Editing a nanobody against a DUF498-containing protein

The target is a protein containing DUF498: MIPKSGNRFSDKIMPRQTTNRPDAPHLPRSAPIEAYGNGGFAFAEMSHRGSLLCLPDAIWAWPVTKVGEIDEYSLARVFAAANAIDTLIVGTGTDVWMPPRGLREALRAVHIVLDPMQTGPAIRTYNIMIGERRRVAAALIAVP

The starting binder is a 112-residue nanobody: EVQLVESGGGLVQAGGSLRLSCVASGITLSGNPLAWYRQPPGNERDWVATINDVGTYYADSVKGRFTVSRDNAKNTLYLQMNSLEPEDTATYYCWDITNNIWGQGTLVTVSS

Here is the predicted structure of the unmutated complex.
Amino acid sequence: MIPKSGNRFSDKIMPRQTTNRPDAPHLPRSAPIEAYGNGGFAFAEMSHRGSLLCLPDAIWAWPVTKVGEIDEYSLARVFAAANAIDTLIVGTGTDVWMPPRGLREALRAVHIVLDPMQTGPAIRTYNIMIGERRRVAAALIAVP
Amino acid sequence: EVQLVESGGGLVQAGGSLRLSCVASGITLSGNPLAWYRQPPGNERDWVATINDVGTYYADSVKGRFTVSRDNAKNTLYLQMNSLEPEDTATYYCWDITNNIWGQGTLVTVSS
Repeated sequence: MIPKSGNRFSDKIMPRQTTNRPDAPHLPRSAPIEAYGNGGFAFAEMSHRGSLLCLPDAIWAWPVTKVGEIDEYSLARVFAAANAIDTLIVGTGTDVWMPPRGLREALRAVHIVLDPMQTGPAIRTYNIMIGERRRVAAALIAVP
Repeated sequence: EVQLVESGGGLVQAGGSLRLSCVASGITLSGNPLAWYRQPPGNERDWVATINDVGTYYADSVKGRFTVSRDNAKNTLYLQMNSLEPEDTATYYCWDITNNIWGQGTLVTVSS
């Protein structure tokens, strides 16, 4: 009777929710993203409401909610870790995103291939690539 | 102790020229991809030009008028700006992309 809600992982088996700390990552390593929806993500026995920035050495809260906010400043941690990254997957939520040319050129300058797609496919691609031990990062906008 | 310092900004009439400099201390710029950005009054920071080990790249609005270059011996990045237009009025910032360090900016005002 109740309409299906999105992913209901938070109602039954509840990973511990992260506390947003701007000076510390949620996880000091990479991990696959196990579930998404309801404005958040589950990974490493925890969950996070909001967008995520997944780097080779850490998973961070990402204070980006829409594609217009994706720029060199919101991706500063990607640039800081650029020597460990070959590919940046960007999960754009449900929107189409045309990356600004300056951002494309900056990422190319540090040898990062930019690969935008919707958040669901982005998660699946990211999980495959970290399982293959690829040098990959993901910037994921949360979806309902 | 690591910093980038821009200079060479100022007031210039439309059609004029300026050369901006960005001097690094505490780091070596050689081999690093470097960029110029600008922030017009009341607007977001926009990309202007990039120089890396492959070549130079420019935003369409400045192509043919601006030239980015570097002098590794002086640890300095340059932006030569010719045929300036009032729309070029902005604070100009340099960026060392590898080290993710921005300068403080230098103001360029182009009067009509």

The site is mostly helical, with nonpolar target residues such as F79, A106, A109 and V110 alongside charged ones such as E72, R101 and E105. Numbering is sequential along each chain, not by an antibody scheme. All structures and binding effects are computed rather than measured, and may be mistaken. Each trial edits the current lead, initially the starting nanobody, which has no reliable pose on the target.

The first trial makes N52W in CDR2 and N100L in CDR3, where the original contacts are unknown. How does this pair look for binding?

Result: Poor; predicted binding deteriorates. The pose stays uncertain, so contacts cannot explain why.

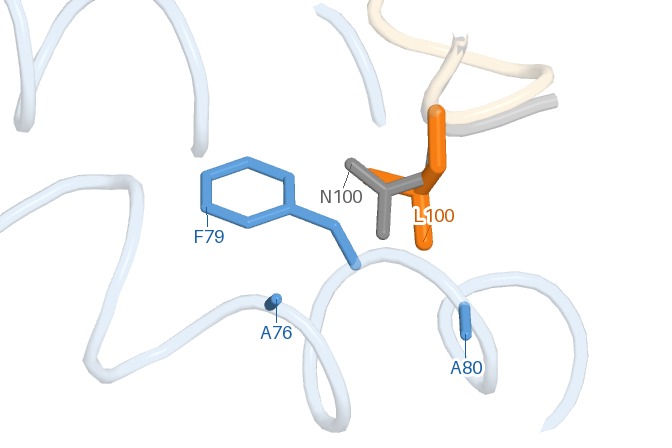
N100L with target A76, F79 and A80, showing the old side chain in gray, the new in orange and target residues in blue. Throughout, dashed lines are the polar contacts of just the one model drawn; the text goes by what most predictions agree on, which may be fewer bonds.

Binder I97 and N100, both in CDR3, have no established partners. In which direction does I97L with N100W push binding?

Result: Downward, by prediction. Again no dependable pose emerges to suggest a reason.

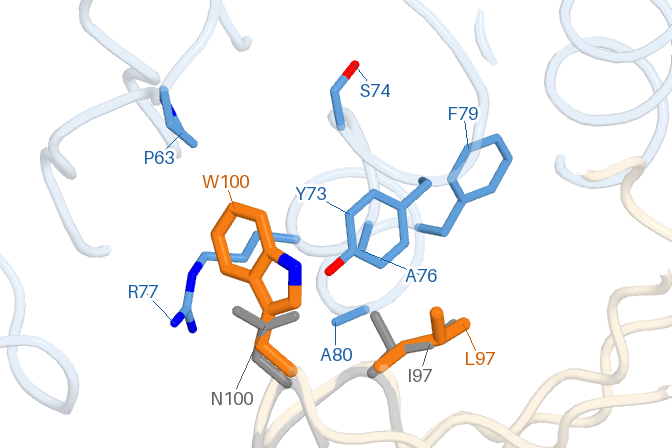
I97L and N100W with target Y73, A76 and F79, the old binder overlaid on the new pose.

The contacts of binder P33 in CDR1 and Y57 in CDR2 are likewise unknown. What happens to binding with P33F and Y57K?

Result: It likely goes down. The model still cannot place the nanobody, and neither edit can be singled out.

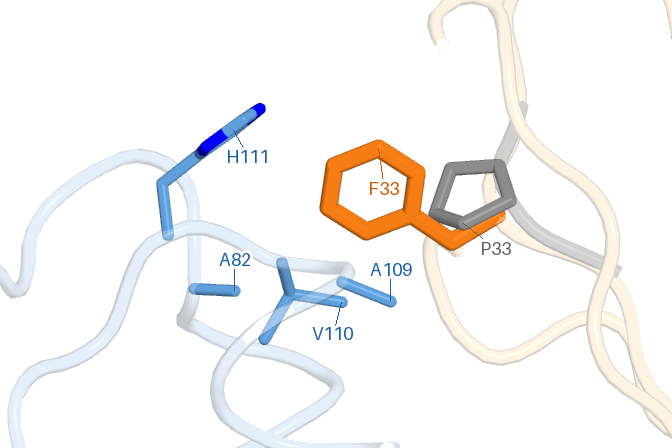
P33F with target A82, A109, V110 and H111, the old binder overlaid on the new pose.

Binder L29 in CDR1 and V54 in CDR2 also lack known partners. Would a variant with L29I and V54D bind less well than the current lead?

Result: No, it is predicted to bind better, and both edits carry forward. A credible pose appears, with D54 forming a salt bridge to target R108 and I29 making no lasting contact. Charge pairing may help, though the edits are not tested separately.

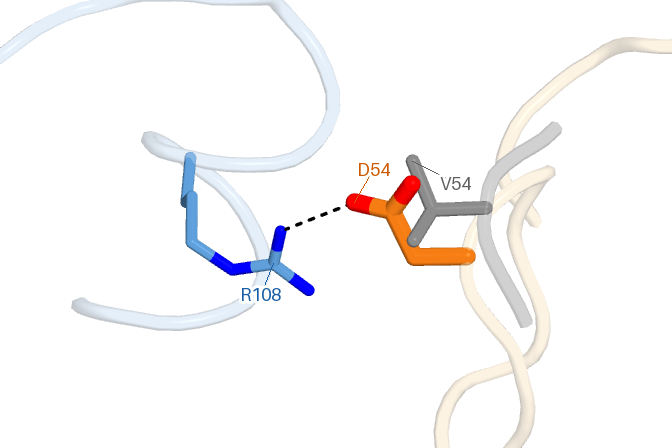
V54D with target R108.

Binder N52 grazes target R108 and A109, while W95 in CDR3 rests against E72, F79 and A106. Is N52D with W95K a neutral change?

Result: No, it is predicted to be very detrimental, and the pose becomes uncertain. Lysine probably cannot replace a broad aromatic ring on this largely nonpolar patch, though N52D may contribute.

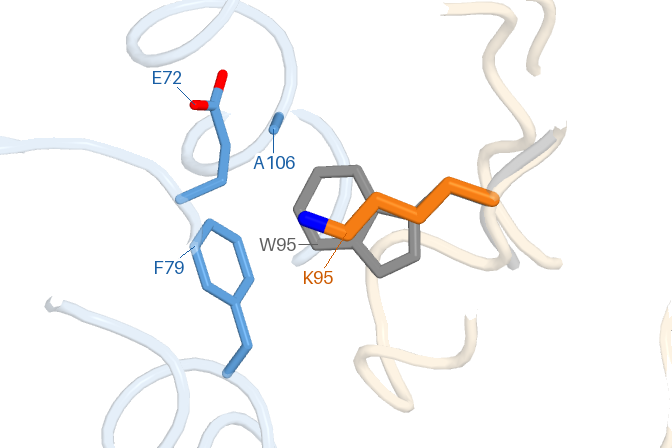
W95K with target E72, F79 and A106, overlaid on the earlier pose.

Binder I97 nestles against target F79, A106 and V110, and T98 brushes V110. How do I97V and T98A look for binding?

Result: Poor; computed binding weakens. V97 keeps the same partners, and A98 lightly touches F79 and V110. The smaller side chains may fill this hydrophobic space less fully.

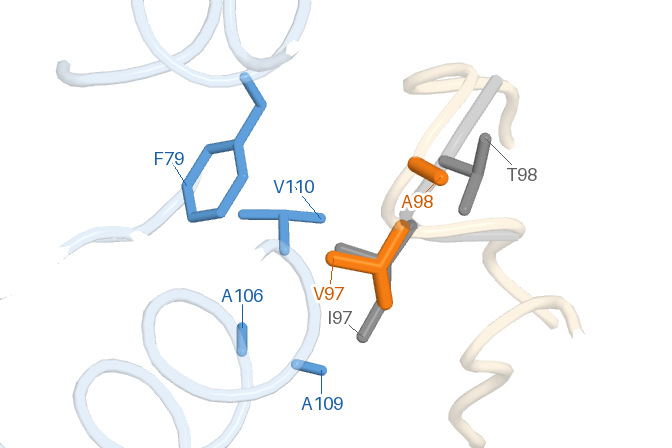
I97V and T98A with target F79, A106, A109 and V110.

Binder Y57 lies against target E105 and hydrogen-bonds to R108, while Y58 makes a backbone hydrogen bond to R101. Which way do Y57K and Y58F push binding?

Result: Upward in the model, making this the current lead. K57 still meets E105 but loses the R108 bond, and F58 keeps the backbone bond, which needs no hydroxyl. Positive lysine may suit negative E105, but either edit could be responsible.

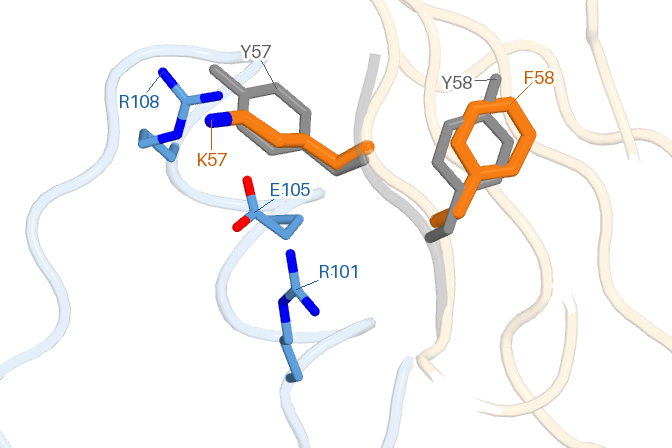
Y57K and Y58F with target R101, E105 and R108.

Binder N52 now just reaches target A109, and the F58 backbone bonds to R101. What happens to binding with N52I and F58Q?

Result: It is predicted to drop sharply, leaving no trustworthy pose. Those contacts hardly explain this, although a branched side chain at 52 or a missing ring at 58 might disturb CDR2.

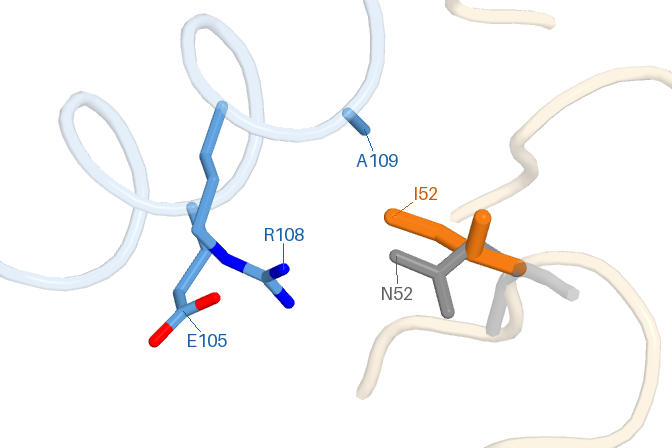
N52I with target E105, R108 and A109, overlaid on the earlier pose.

Binder N100 hydrogen-bonds to the backbone of target A76 and leans on F79, while F58 has its bond to R101. Would a variant with F58Y and N100L bind less well?

Result: No, about as well by prediction, so the current lead stands. L100 contacts A76, F79 and A80, while Y58 only skims R101. Binder T50 gains contact with E105, and N52 meets A109 and bonds to its backbone. The new contacts may offset the lost hydrogen bonds.

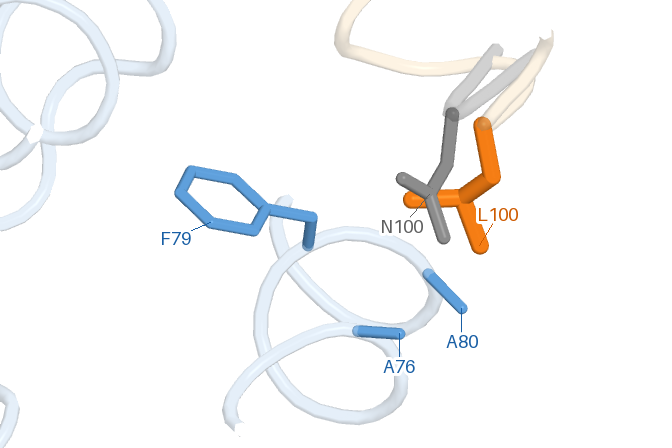
N100L with target A76, F79 and A80.

In the current lead, D54 has no persistent partner, while W95 covers target E72, F79 and A106. Is D54N with W95S neutral for binding?

Result: No, the computed loss is large, with no settled pose. Tiny serine probably leaves the tryptophan's space empty, though D54N is not ruled out.

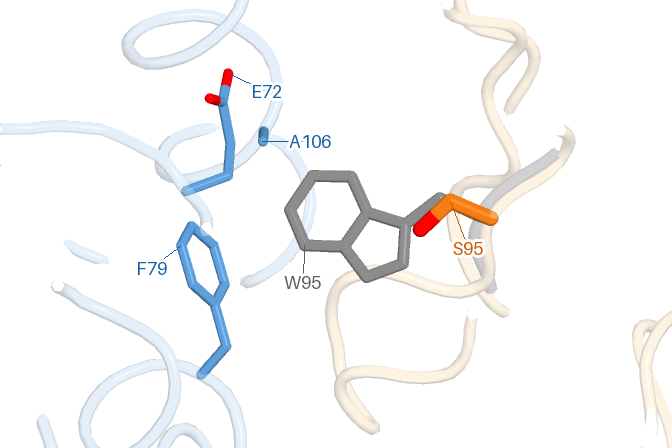
W95S with target E72, F79 and A106, overlaid on the earlier pose.

Binder I97 touches target F79, A106 and V110, and N100 engages A76 and F79. How do I97V and N100R look for binding?

Result: Very poor; predicted binding falls steeply and the placement becomes unreliable. Trimming a hydrophobic side chain while adding a bulky charge may ill suit the nonpolar surface around F79.

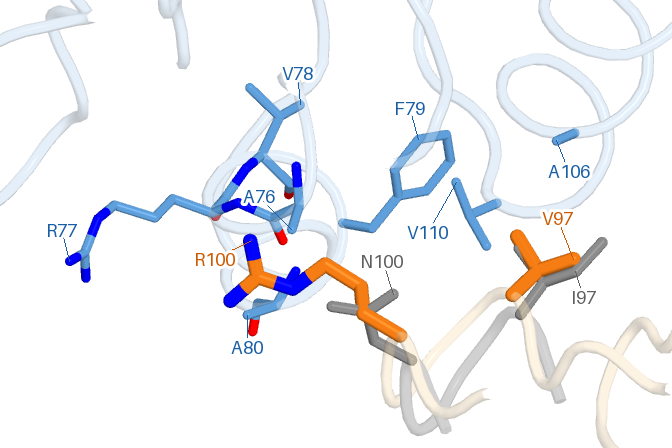
I97V and N100R with target A76, F79, A106 and V110, overlaid on the earlier pose.

Binder P33 sits against target A109, and K57 against E105. In which direction do P33K and K57Y push binding?

Result: Strongly upward in the prediction, and both edits are kept. The pose shifts: K33 lies along A82 and V110 and hydrogen-bonds to N83, while the restored Y57 meets A109, as does binder T50. Framework W47 moves from target R101 and G102 to A106 and A109, and F58 loses its R101 bond. Lysine offers both a nonpolar stem and a polar tip, but the gain may reflect the whole rearrangement.

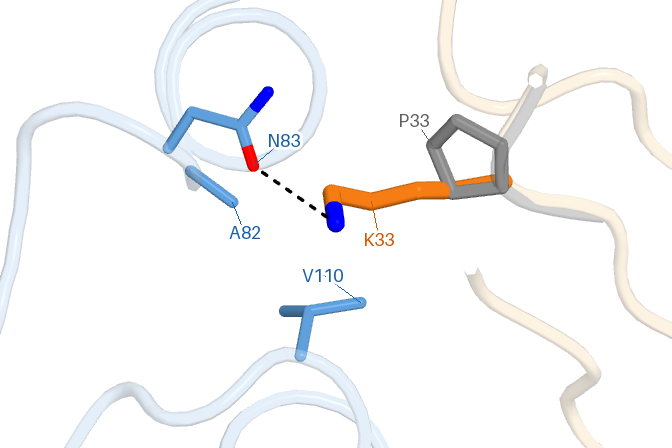
P33K with target A82, N83 and V110, the old binder overlaid on the new pose.

Binder K33 now engages target A82, N83 and V110, and I97 rests on F79. What happens to binding with K33E and I97L?

Result: It likely plunges, and the model finds no convincing pose. The reversed charge at 33, the altered branching beside F79, or both could be responsible.

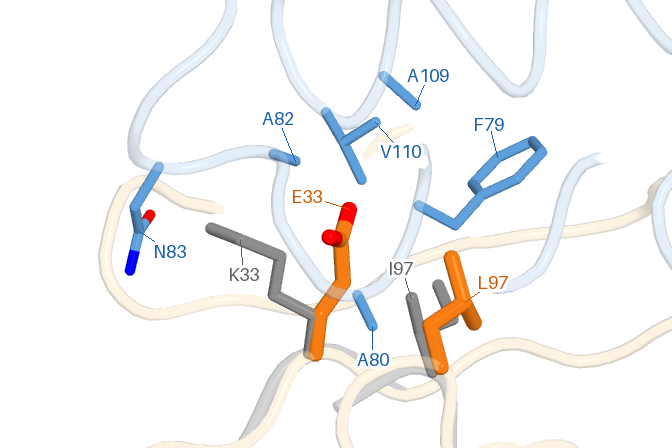
K33E and I97L with target F79, A82, N83 and V110, overlaid on the earlier pose.

Binder Y57 covers target A109, and T98 grazes A80. Would a variant with Y57L and T98S bind less well than the current lead?

Result: Yes, far less well by prediction. L57 still meets A109, while S98 has no stable contact. A flat ring may fit better than leucine here, but these small contact changes do not explain so large a loss.

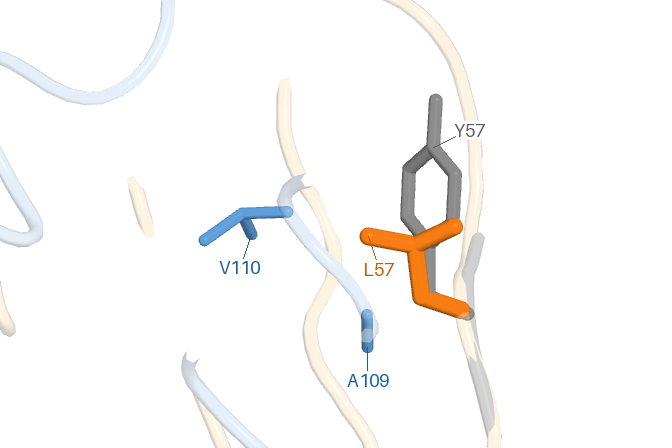
Y57L with target A109 and V110, the old binder overlaid on the new pose.

Binder D54 now touches and hydrogen-bonds to target H111, on a strand, while W95 presses against E72 and F79. Is D54E with W95R a neutral change?

Result: No, it is modelled as highly detrimental, with no clear pose. Arginine could in principle pair with E72 but may lack the ring's fit against F79, and the longer glutamate may misplace the H111 bond.

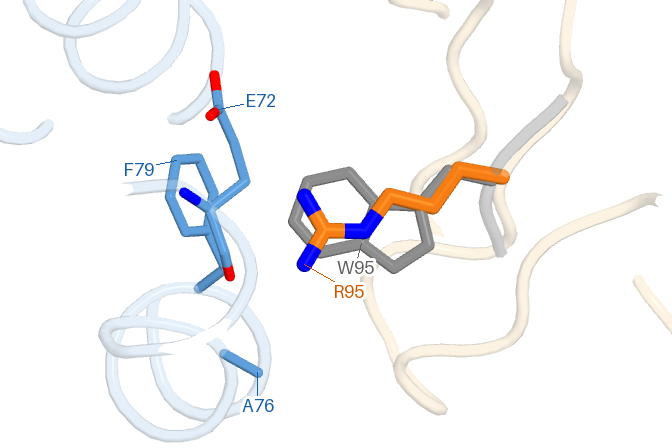
W95R with target E72, A76 and F79, overlaid on the earlier pose.

Binder I29 has no regular partner, whereas K33 contacts target A82, N83 and V110. How do I29L and K33I look for binding?

Result: Unremarkable, with predicted binding about unchanged, so neither edit is kept. L29 remains unengaged and I33 touches only V110. This suggests that the positive charge and N83 bond are dispensable when nonpolar contact with V110 remains.

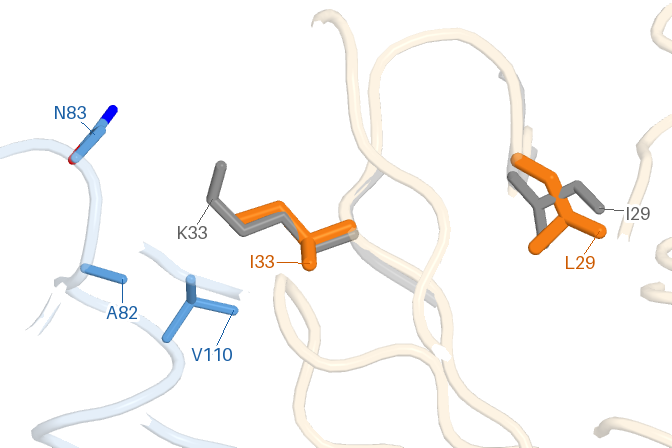
K33I and I29L with target A82, N83 and V110.

Binder K33 retains those partners, and W95 still lies on target E72 and F79. Which way do K33A and W95F push binding?

Result: Far downward in the model, leaving the pose unresolved. Both side chains shrink, probably sacrificing packing, though their separate effects are unknown.

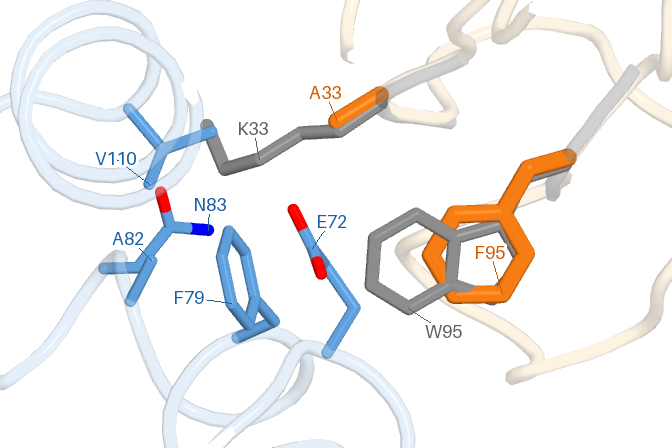
K33A and W95F with target E72, F79, N83 and V110, overlaid on the earlier pose.

The best design overall comes from the P33K and K57Y trial. It differs from the start by L29I, P33K, V54D and Y58F, has a confidently modelled interface, and is predicted to bind far better.

Its sequence is: EVQLVESGGGLVQAGGSLRLSCVASGITISGNKLAWYRQPPGNERDWVATINDDGTYFADSVKGRFTVSRDNAKNTLYLQMNSLEPEDTATYYCWDITNNIWGQGTLVTVSS

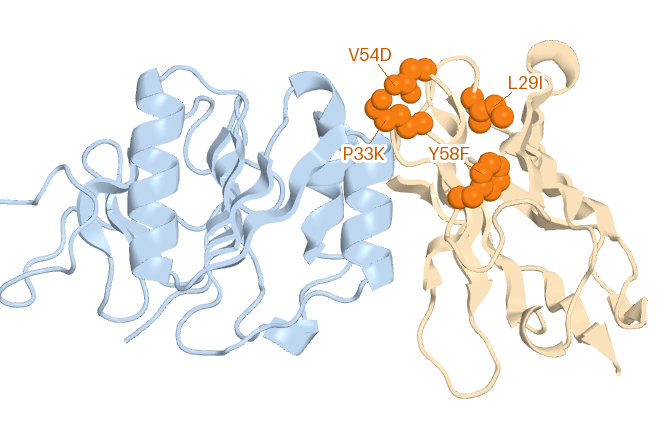
The whole final complex, with the target pale blue, the binder pale orange and side chains that differ from the start as orange spheres.

What does this target want from a binder? The predictions favor close nonpolar packing on its helices: binder W95 and I97 against target F79, Y57 on A109, and framework W47 across E105, A106 and A109. At binder position 33 they favor a side chain that reaches V110, with lysine or isoleucine serving.

Polar contacts complete the modelled interface. Binder N52 bonds to the target's A109 backbone, and D54 to H111. In the framework, untested by these edits, Y37 hydrogen-bonds to target E72, R45 and D60 form salt bridges with E72 and R101 respectively, and R45 and W102 contact Y73.

The predictions disfavor replacing W95, trimming or rebranching I97, and putting glutamate or alanine at 33, leucine at 57 or arginine at 100. Every variant replacing N52 also fares worse. Because all edits come in pairs, each preference remains an inference.